Q: The target is a LytTR-family transcriptional regulator from bacteria, and the binder is an 89-residue minibinder. No binding was measured here: the structures and the effects of each change all come out of a prediction model.
Target sequence: MKISIQDIAPGEEEEIIIKCRDLDEALLKVIHELKTRRGKFTVTDNDKIRQIDAGDIYYFEAVDNKVFLYLERDVFEVRYKLYEIEAEYENTDFFRASKSVIINLAKVRQFAPDFGGRFEAQMMNGEKLMISRQYVPGLKKRLGI
Starting binder sequence: GEEEIQELARRAGIRVAPGLSAEQTLRQAMTRLGYDEEDVERGFQEVVRYSPRELREILSSAAEAYERTGEPEDRFRFMLALAALRAKQ

The two are predicted to dock like this:
């Protein structure tokens, strides 16, 4: 495999070019990870504006009209709706786990079946989140099971 | 404060959203932990009568119990006590 790294001129945008014969599952996973890692979310923290890398996000949760972004240890309210996040990050590791939750599959340590046709996502930080029954078929397709 | 609640919640194996009302906190418990509305309402009515001091003690004891046992019921009791505390603000 050849890897080429080039300097860019001032004002040029960075890019990644993948040349491949076949776009297989392993390569698609790499592409999805890259898209997630490059995303940014803006939050307000004590009247300060912060940029959060999408790759650091564990999950989003909606409670009524509020949406929260959860990092490994911190939580912030965001102004995005879950459907906006889902649409913007289509074909990434962000997966709709229920009507109220989007999880980052890259931050899941393991999945375990639960009763009632549900699954439990055990996150890398020790948290456990439910994938509701209606979303389990989509999860299985993503995982190839 | 909020920082203390977040730390206790982490010890109880759960994350809680800041600034939610009591009702929103109970709804979060239902969606996160899989309890139905009847169980949540009954549990809330049992704990809402406690004083704010007693509720903070319940938060701490639930977190400690979860660290010791890992039982899902300790997370539920944590969320009920948090909702009750928020109802008294």
């Amino acid at each position: 495999m050849k890897i080429s790294i080039q300097d860019i001129a001032p004002g040029e945008e960075e890019e990644i070019i993948i040349k491949c014969r076949d776009l297989d599952e392993a390569l698609l996973k790499v592409i999805h990870e890259l898209k997630t890692r490059r995303g940014k979310f803006t939050v307000t923290d004590n009247d300060k504006i912060r940029q959060i890398d999408a790759g650091d996000i564990y999950y989003f949760e909606a409670v009524d009209n509020k949406v929260f972004l959860y990092l490994e240890r911190d939580v912030f309210e965001v102004r995005y709706k879950l459907y906006e996040i889902e649409a913007e990050y289509e074909n990434t590791d962000f997966f709709r786990a229920s009507k109220s939750v989007i999880i980052n599959l890259a931050k899941v340590r393991q999945f375990a079946p639960d009763f009632g046709g549900r699954f439990e996502a055990q996150m890398m930080n020790g948290e456990k989140l439910m994938i509701s029954r209606q979303y389990v078929p989509g999860l299985k397709k993503r995982l190839g099971i | 404060g909020e920082e203390e609640i977040q730390e206790l919640a982490r010890r109880a194996g759960i994350r809680v959203a800041p600034g939610l009302s009591a009702e929103q906190t109970l709804r979060q418990a239902m969606t996160r932990l899989g309890y139905d509305e009847e169980d949540v309402e009954r549990g809330f009515q049992e704990v809402v009568r406690y004083s704010p001091r007693e509720l903070r003690e319940i938060l701490s004891s639930a977190a400690e119990a979860y660290e010791r046992t890992g039982e899902p019921e300790d997370r539920f009791r944590f969320m009920l006590a948090l909702a009750a505390l928020r109802a008294k603000q």
The starting binder is the first baseline. One candidate makes two changes to it: Arg32 to Gln in helix 2 and Asp74 to Leu in helix 5. How does it fare?

A: It is far inferior by the score, so the baseline stays as it is. In the baseline, the binder's Arg32 forms a salt bridge with the target's Glu61, hydrogen-bonds to Tyr59 and Tyr70, and packs against Tyr59 and Glu61. The binder's Asp74 has no steady contact with the target. The model finds no dependable placement for the variant, so its new contacts can't be read. A likely factor is that Gln has no charge to offer Glu61, though the two changes are not separated.

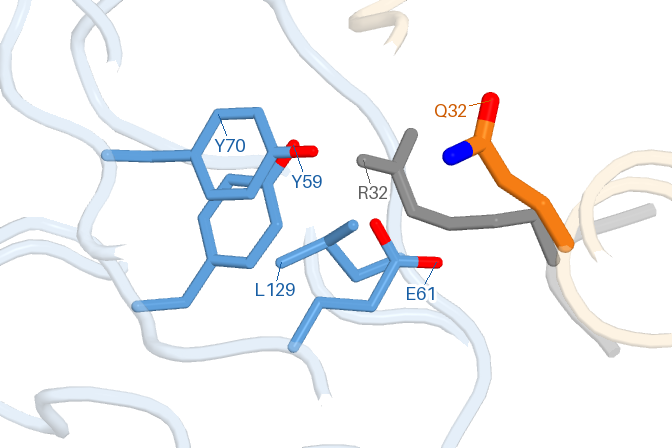
Arg32 to Gln in close-up, with the old side chain in gray, the new one in orange, and the target's Tyr59, Glu61, Tyr70 and Leu129 in blue. Only one of the repeated predictions is pictured each time, with dashes for its possible hydrogen bonds; the text follows the consensus of the predictions, so the two can differ.

Q: The next candidate takes Leu20 to Ala, in a loop, and Met30 to Arg, in helix 2. What happens?

A: Predicted binding is much weaker, and neither change is kept. Leu20 packs on the target's Val63 and Phe68, while Met30 makes no steady contact. The pair leaves the model without a trustworthy pose. Ala is smaller than Leu and probably fills less of the greasy patch at Val63 and Phe68, but Met30 to Arg could share the blame.

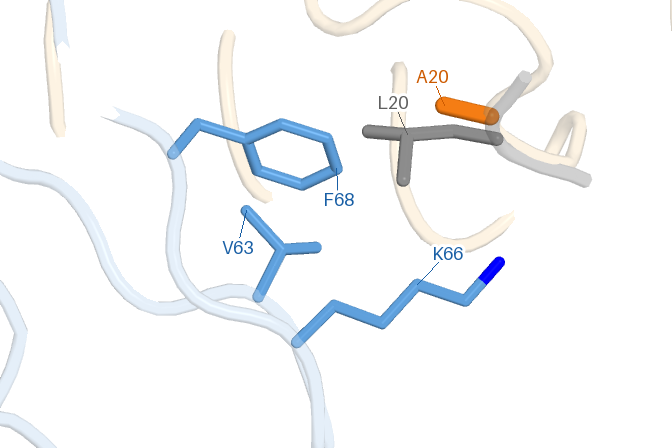
Leu20 to Ala, shown near the target's Val63, Lys66 and Phe68.

Q: What about Arg10 to Tyr in helix 1 together with Pro18 to Leu in the loop?

A: This candidate is predicted to weaken binding greatly, so the baseline is unchanged. Arg10 hydrogen-bonds to the backbone of the target's Arg73, although the two positive charges also sit close together. Pro18 packs on Phe68 and Val75. Leu is nonpolar too, so loss of greasy character can't be the explanation at position 18. The contacts don't settle which change does the harm, and the variant's own pose is too uncertain to help.

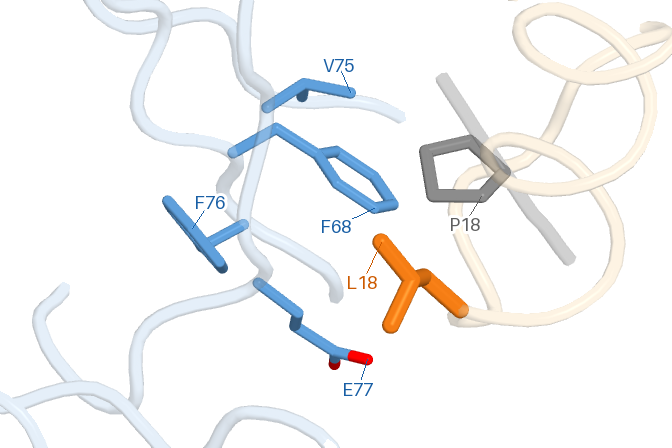
Pro18 to Leu, with the variant laid onto the earlier design's pose, near the target's Phe68, Val75, Phe76 and Glu77.

Q: Now two changes within helix 2: Gln24 to Glu and Arg32 to Lys. What is the result?

A: Predicted binding is stronger, by a plain margin, and both changes carry forward into a new baseline. Gln24 packs on the target's Val63 and hydrogen-bonds to Asp64. As Glu, it forms a salt bridge with Lys66 instead, at the cost of sitting near the like-charged Asp64. Lys32 keeps the salt bridge with Glu61 and adds one with Glu127, while holding on to Tyr59 and giving up the hydrogen bond to Tyr70. The added charge pairs may account for the gain, but this candidate can't divide the credit.

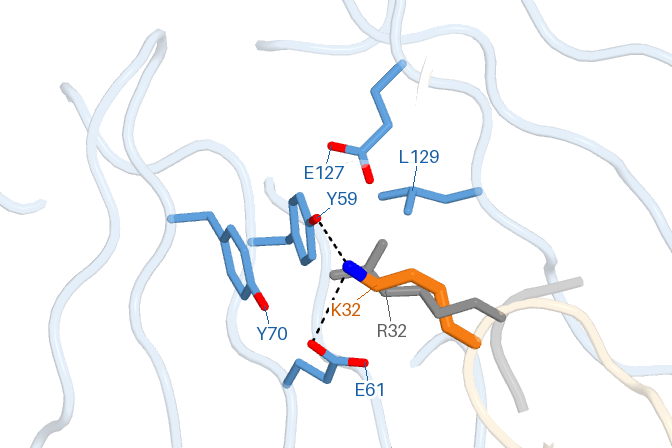
Arg32 to Lys, shown with the target's Tyr59, Glu61, Tyr70, Glu127 and Leu129.

Q: On that baseline, a candidate combines Gly34 to Val, in a loop, with Arg75 to Met, in helix 5. Does it help or hurt?

A: It is far inferior by the score, and both positions revert. Gly34 only grazes the target's Arg118 and Met130; as Val, its backbone hydrogen-bonds to Arg118. Arg75 hydrogen-bonds to the backbone of Lys128, and Met75 makes no steady contact. Nearby, the binder's Arg15 gains a salt bridge with Glu127 but loses hydrogen bonds. The missing Arg75 bond is a plausible contributor, since Met's side chain can't replace it, yet the pairing leaves the cause open.

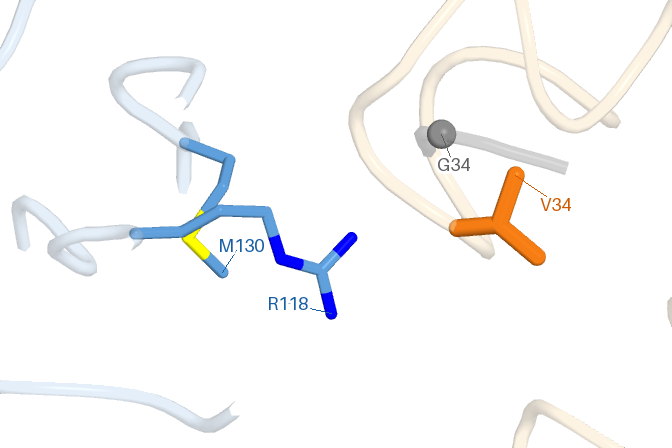
Gly34 to Val, shown beside the target's Arg118 and Met130.

Q: Next is a single change, Lys32 to His. How does the model rate it?

A: It is predicted to weaken binding by a large margin, so Lys32 stays. In the baseline, Lys32 packs on and hydrogen-bonds to the target's Tyr59 and forms salt bridges with Glu61 and Glu127. With His, no reliable arrangement emerges. His is mostly uncharged at neutral pH, so it is probably a weaker partner for two acidic residues.

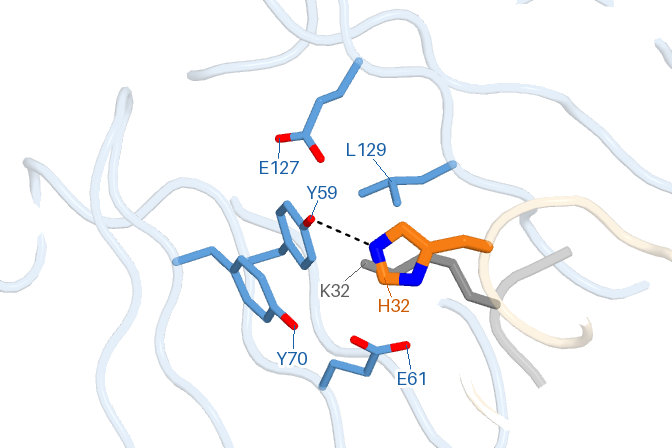
Lys32 to His, shown with the target's Tyr59, Glu61, Tyr70, Glu127 and Leu129.

Q: Another pair in helix 2: Glu24 to Leu and Leu33 to Lys. Where does that land?

A: Predicted binding is much weaker, and the baseline holds. Glu24 has its salt bridge with the target's Lys66 and its uneasy closeness to Asp64; Leu33 has no steady target contact. Leu24 can't pair with Lys66, which may matter. Changing Leu33 to a charged residue may matter as well, and the variant's unsettled pose gives no way to tell.

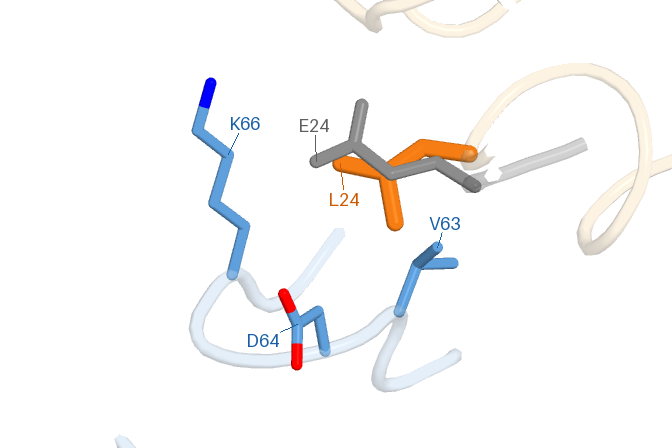
Glu24 to Leu, shown near the target's Val63, Asp64 and Lys66.

Q: Arg27 to Lys, also in helix 2, comes alone. Does a swap that keeps the positive charge hold up?

A: No, it is far inferior by the score, and Arg27 remains. Arg27 packs on the target's Asp64 and forms a salt bridge with it, whereas Lys27 just grazes that residue. Elsewhere the binder's Arg15 gains a salt bridge with Glu127, Lys32 a hydrogen bond to Tyr70, and Gly34 a backbone hydrogen bond to Arg118, while Arg75 loses its bond to the backbone of Lys128. The inference is that charge alone is not enough here: the larger Arg side chain engages Asp64 better.

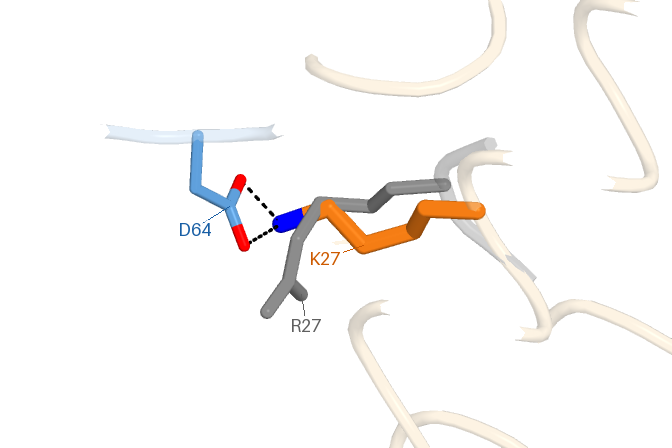
Arg27 to Lys, shown beside the target's Asp64.

Q: What if Lys32 goes back to Arg while Glu24 stays?

A: Predicted binding is much weaker, so Lys32 is kept. The contacts at this position don't explain it. Arg32 still forms salt bridges with the target's Glu61 and Glu127, still touches Tyr59, and adds contact with Tyr70. Losses appear elsewhere, in Arg15's backbone hydrogen bond to Glu127 and Arg75's bond to the backbone of Lys128. What the comparison does isolate is a predicted preference for Lys over Arg at position 32 when Glu24 is present.

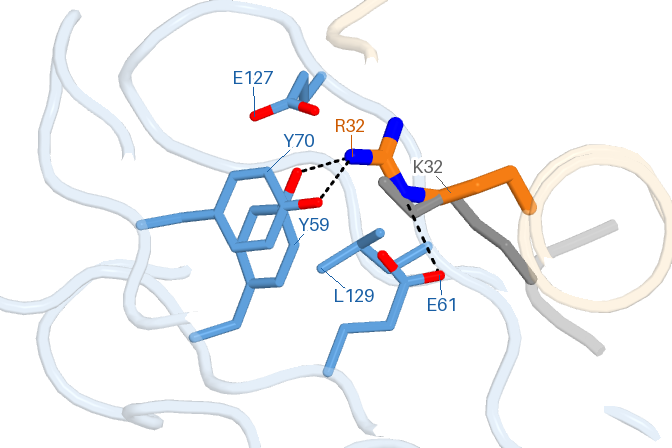
Lys32 to Arg, shown with the target's Tyr59, Glu61, Tyr70, Glu127 and Leu129.

Q: The next candidate pairs Arg10 to Tyr with Glu24 to Gln. What does the model say?

A: It comes out about level with the baseline, so neither change is adopted. Tyr10 packs on the target's Arg73 and Asn125, where Arg10 had a like charge close by. Gln24 gives up the salt bridge with Lys66 and hydrogen-bonds to Asp64. One reading is that each swap trades one workable interaction for another, but a gain at one position could also be hiding a loss at the other.

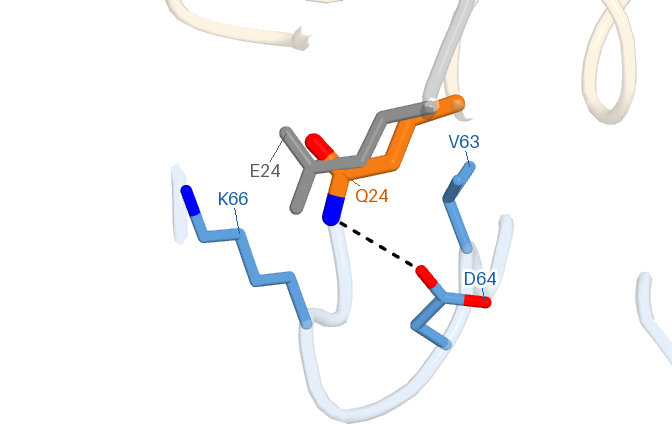
Glu24 to Gln, shown near the target's Val63, Asp64 and Lys66.

Q: Arg27 to Lys returns, this time with the binder's Glu64 to Asp in helix 4. Does the company change anything?

A: Binding is again predicted to weaken greatly, and the baseline stands. The binder's Glu64 has no steady contact with the target, while Arg27 holds the target's Asp64 by packing and a salt bridge. The model gives no confident placement this time. The result agrees with Lys27 being a poor substitute, though the share due to position 64 is unknown.

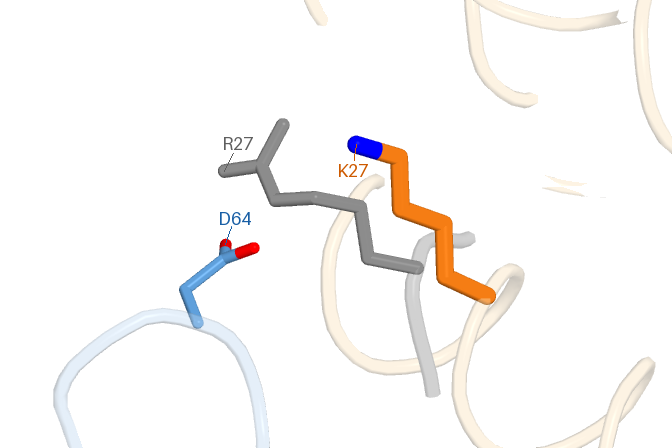
Arg27 to Lys, shown beside the target's Asp64.

Q: And Leu20 to Ala by itself, without any change at Met30?

A: It is far inferior by the score, so Leu20 stays. Here the loss belongs to this one change. Leu20 packs on the target's Val63 and Phe68, and the smaller Ala probably covers too little of that nonpolar surface. The variant's pose is too uncertain to show what replaces the contact.

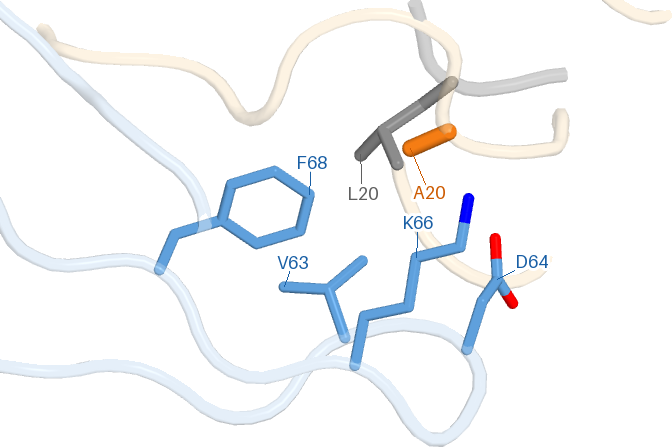
Leu20 to Ala, shown with the target's Val63, Asp64, Lys66 and Phe68.

Q: Two small trims in helix 2 follow: Glu24 to Asp and Thr31 to Ser. How do they do?

A: Predicted binding is much weaker, and both are dropped. Glu24 pairs with the target's Lys66, while Thr31 makes only light contact with Glu61, Ser100 and Met130. Asp keeps the negative charge on a shorter side chain, so it may reach Lys66 less well. That remains a guess, because the two changes come together and no dependable pose is available.

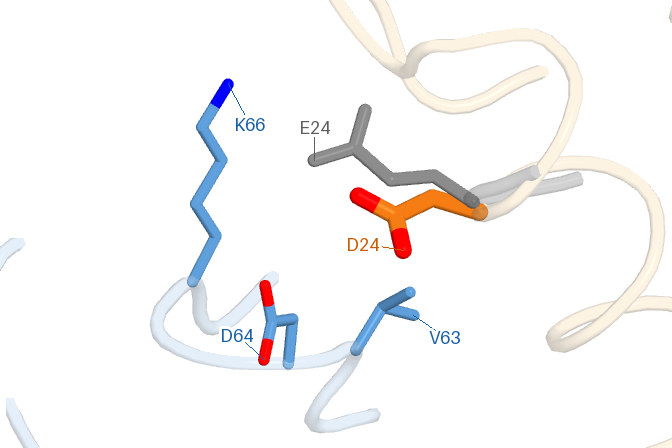
Glu24 to Asp, shown near the target's Val63, Asp64 and Lys66.

Q: Gly13 to Ala, in the loop ahead of Arg15, is a single change. What is its effect?

A: It is predicted to strengthen binding by a large margin, and Ala13 joins the baseline. Gly13 only skims the target's Glu127 and Lys128, whereas Ala13 packs on Gly126. Other contacts shift too: Glu24 now packs on Val63, Lys32 packs on Val101, and Thr31's backbone hydrogen-bonds to Ser100, while Arg15 loses its backbone hydrogen bond to Glu127. Ala's small nonpolar side chain plausibly suits the spot beside Gly126, but one such contact hardly explains so large an effect.

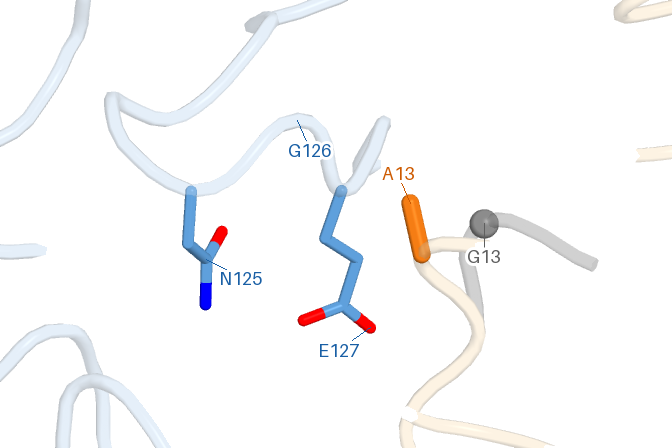
Gly13 to Ala, shown with the target's Asn125, Gly126 and Glu127.

Q: With Ala13 in place, a candidate makes Arg15 to Tyr in the loop and Thr31 to Arg in helix 2. What follows?

A: It is far inferior by the score, so both residues stay as they were. Arg15's side chain hydrogen-bonds to the backbone of the target's Leu71, Glu72, Arg73 and Asp74, and it packs on Tyr70, Arg73 and Glu127. Tyr has fewer polar groups and probably can't sustain such a network. Thr31 is also altered, so the loss can't be pinned on Arg15 alone, and the model offers no settled pose.

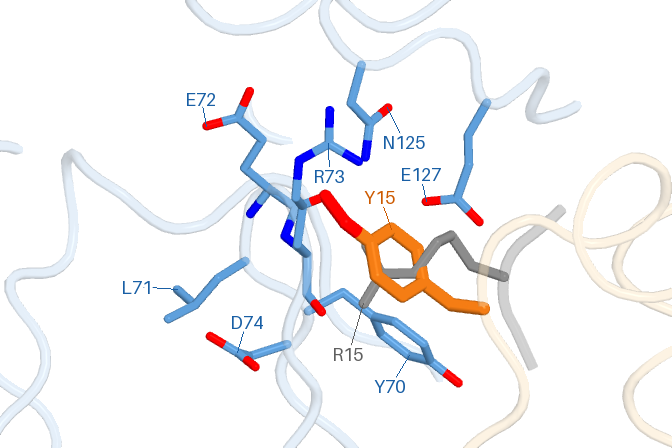
Arg15 to Tyr, shown with the target's Tyr70, Leu71, Glu72, Arg73, Asp74, Asn125 and Glu127.

Q: Helix 1 gets two changes: Glu7 to Phe and Arg10 to Val. How does that go?

A: Predicted binding is much weaker, and the baseline is untouched. Glu7 forms a salt bridge with the target's Arg73, and Arg10 packs on that same residue and hydrogen-bonds to its backbone. Phe and Val are both nonpolar, so neither can make these polar contacts, which is a reasonable though unproven explanation. The two effects are not separated.

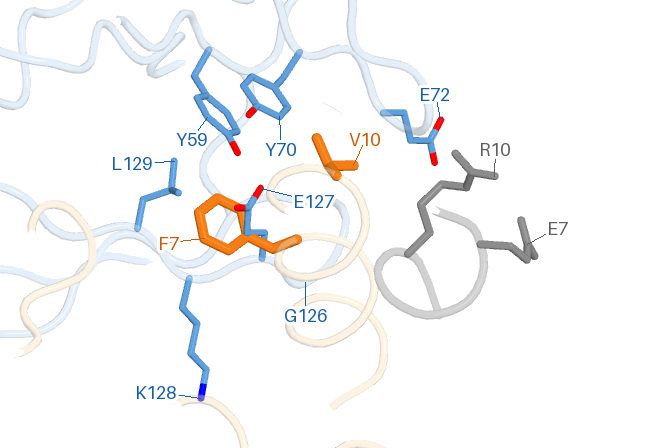
Arg10 to Val and Glu7 to Phe, with the variant laid onto the earlier design's pose, near the target's Tyr59, Tyr70, Glu72, Gly126, Glu127, Lys128 and Leu129.

Q: What about Arg15 to Ile along with Lys32 to Ile?

A: This candidate is predicted to weaken binding greatly, and neither change is kept. Besides Arg15's network along the 71–74 loop, it removes Lys32's salt bridges with the target's Glu61 and Glu127 and its hydrogen bond to Tyr59. Ile can offer neither charge nor side-chain hydrogen bonds at either site, a likely cause of the loss. How much each position contributes is unclear.

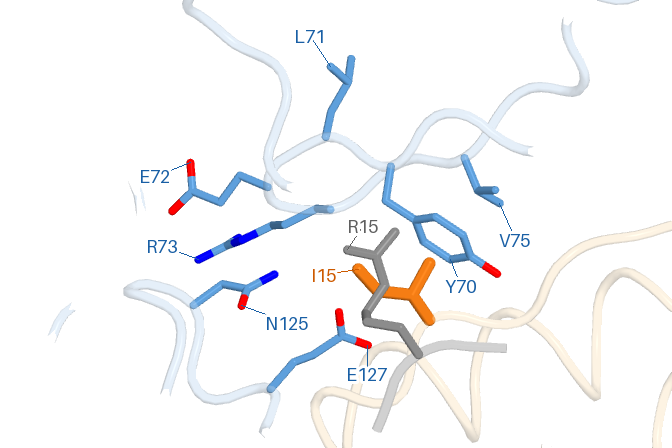
Arg15 to Ile, shown with the target's Tyr70, Leu71, Glu72, Arg73, Val75, Asn125 and Glu127.

Q: Pro18 to Ser is tried alone. Does the loop tolerate it?

A: It is far inferior by the score, so Pro18 remains. Pro18 packs on the target's Phe68 and Val75. Ser is small and polar, probably a poor match for that nonpolar pair, and the model can't place the variant with confidence.

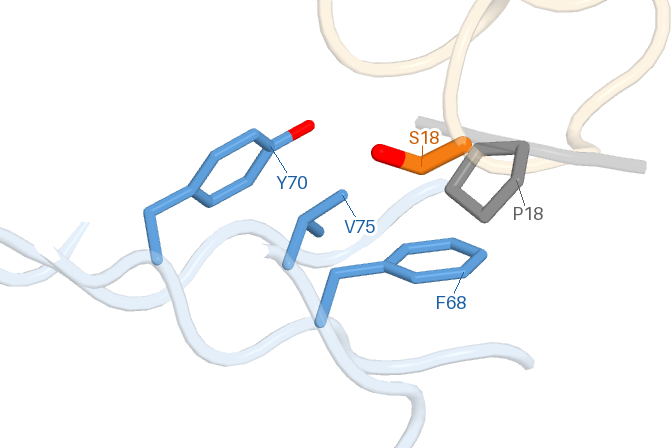
Pro18 to Ser, with the variant laid onto the earlier design's pose, near the target's Phe68, Tyr70 and Val75.

Q: And Pro18 to Gln, a longer polar side chain?

A: Predicted binding is again much weaker, and Pro18 is kept. Gln is larger than Ser but still polar, so extra size doesn't rescue the contact with the target's Phe68 and Val75. Polarity is the likely problem, although no reliable pose is there to confirm it.

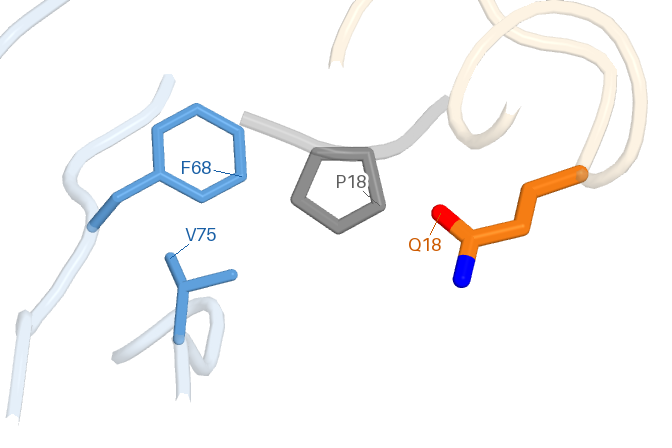
Pro18 to Gln, with the variant laid onto the earlier design's pose, near the target's Phe68 and Val75.

Q: Which design is best overall, and how does it differ from the start?

A: The best is the baseline carrying Gly13 to Ala, Gln24 to Glu and Arg32 to Lys. Its predicted binding is far stronger than the starting design's, and the model is confident in its interface.
Best binder sequence: GEEEIQELARRAAIRVAPGLSAEETLRQAMTKLGYDEEDVERGFQEVVRYSPRELREILSSAAEAYERTGEPEDRFRFMLALAALRAKQ

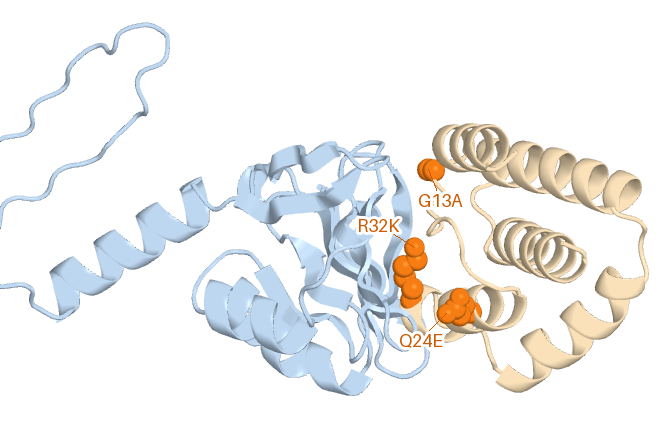
The whole final complex, with the target in pale blue, the binder in pale orange, and the side chains that differ from the start as orange spheres.

Q: What, then, does this target want from a binder?

A: The predictions favor a nonpolar loop flanked by well-placed charges. At position 20, Leu covers the target's Val63 and Phe68, and cutting it to Ala alone is costly. At position 18, Pro sits on Phe68 and Val75; Ser and Gln each fail alone, and Leu fails alongside another change, so being nonpolar may not be sufficient.

Helix 2 needs charge of a particular kind. Position 27 favors Arg against the target's Asp64, since Lys loses that grip. Position 32 favors Lys near Glu61 and Glu127: His and, with Glu24 present, Arg are both much worse alone, and the uncharged Gln and Ile fail in pairs. Position 24 is less certain. Glu can pair with Lys66, and Gln looks tolerable in one paired candidate, while Leu and Asp appear only in losing pairs.

In the loop, Ala at position 13 is strongly favored over Gly beside Gly126. Arg15 is worth keeping for its hydrogen bonds to the backbone of residues 71 to 74, though its replacements were never tested alone. The same caution covers Glu7 and Arg10 at the target's Arg73, where Tyr10 appears in one candidate that holds level, and Arg75 at the backbone of Lys128.

What to avoid, by these predictions, is polar side chains facing Phe68 and Val75, a shortened Leu20, and uncharged residues opposite Glu61 and Glu127. Nor is matching charge enough: Arg and Lys are not interchangeable at positions 27 and 32.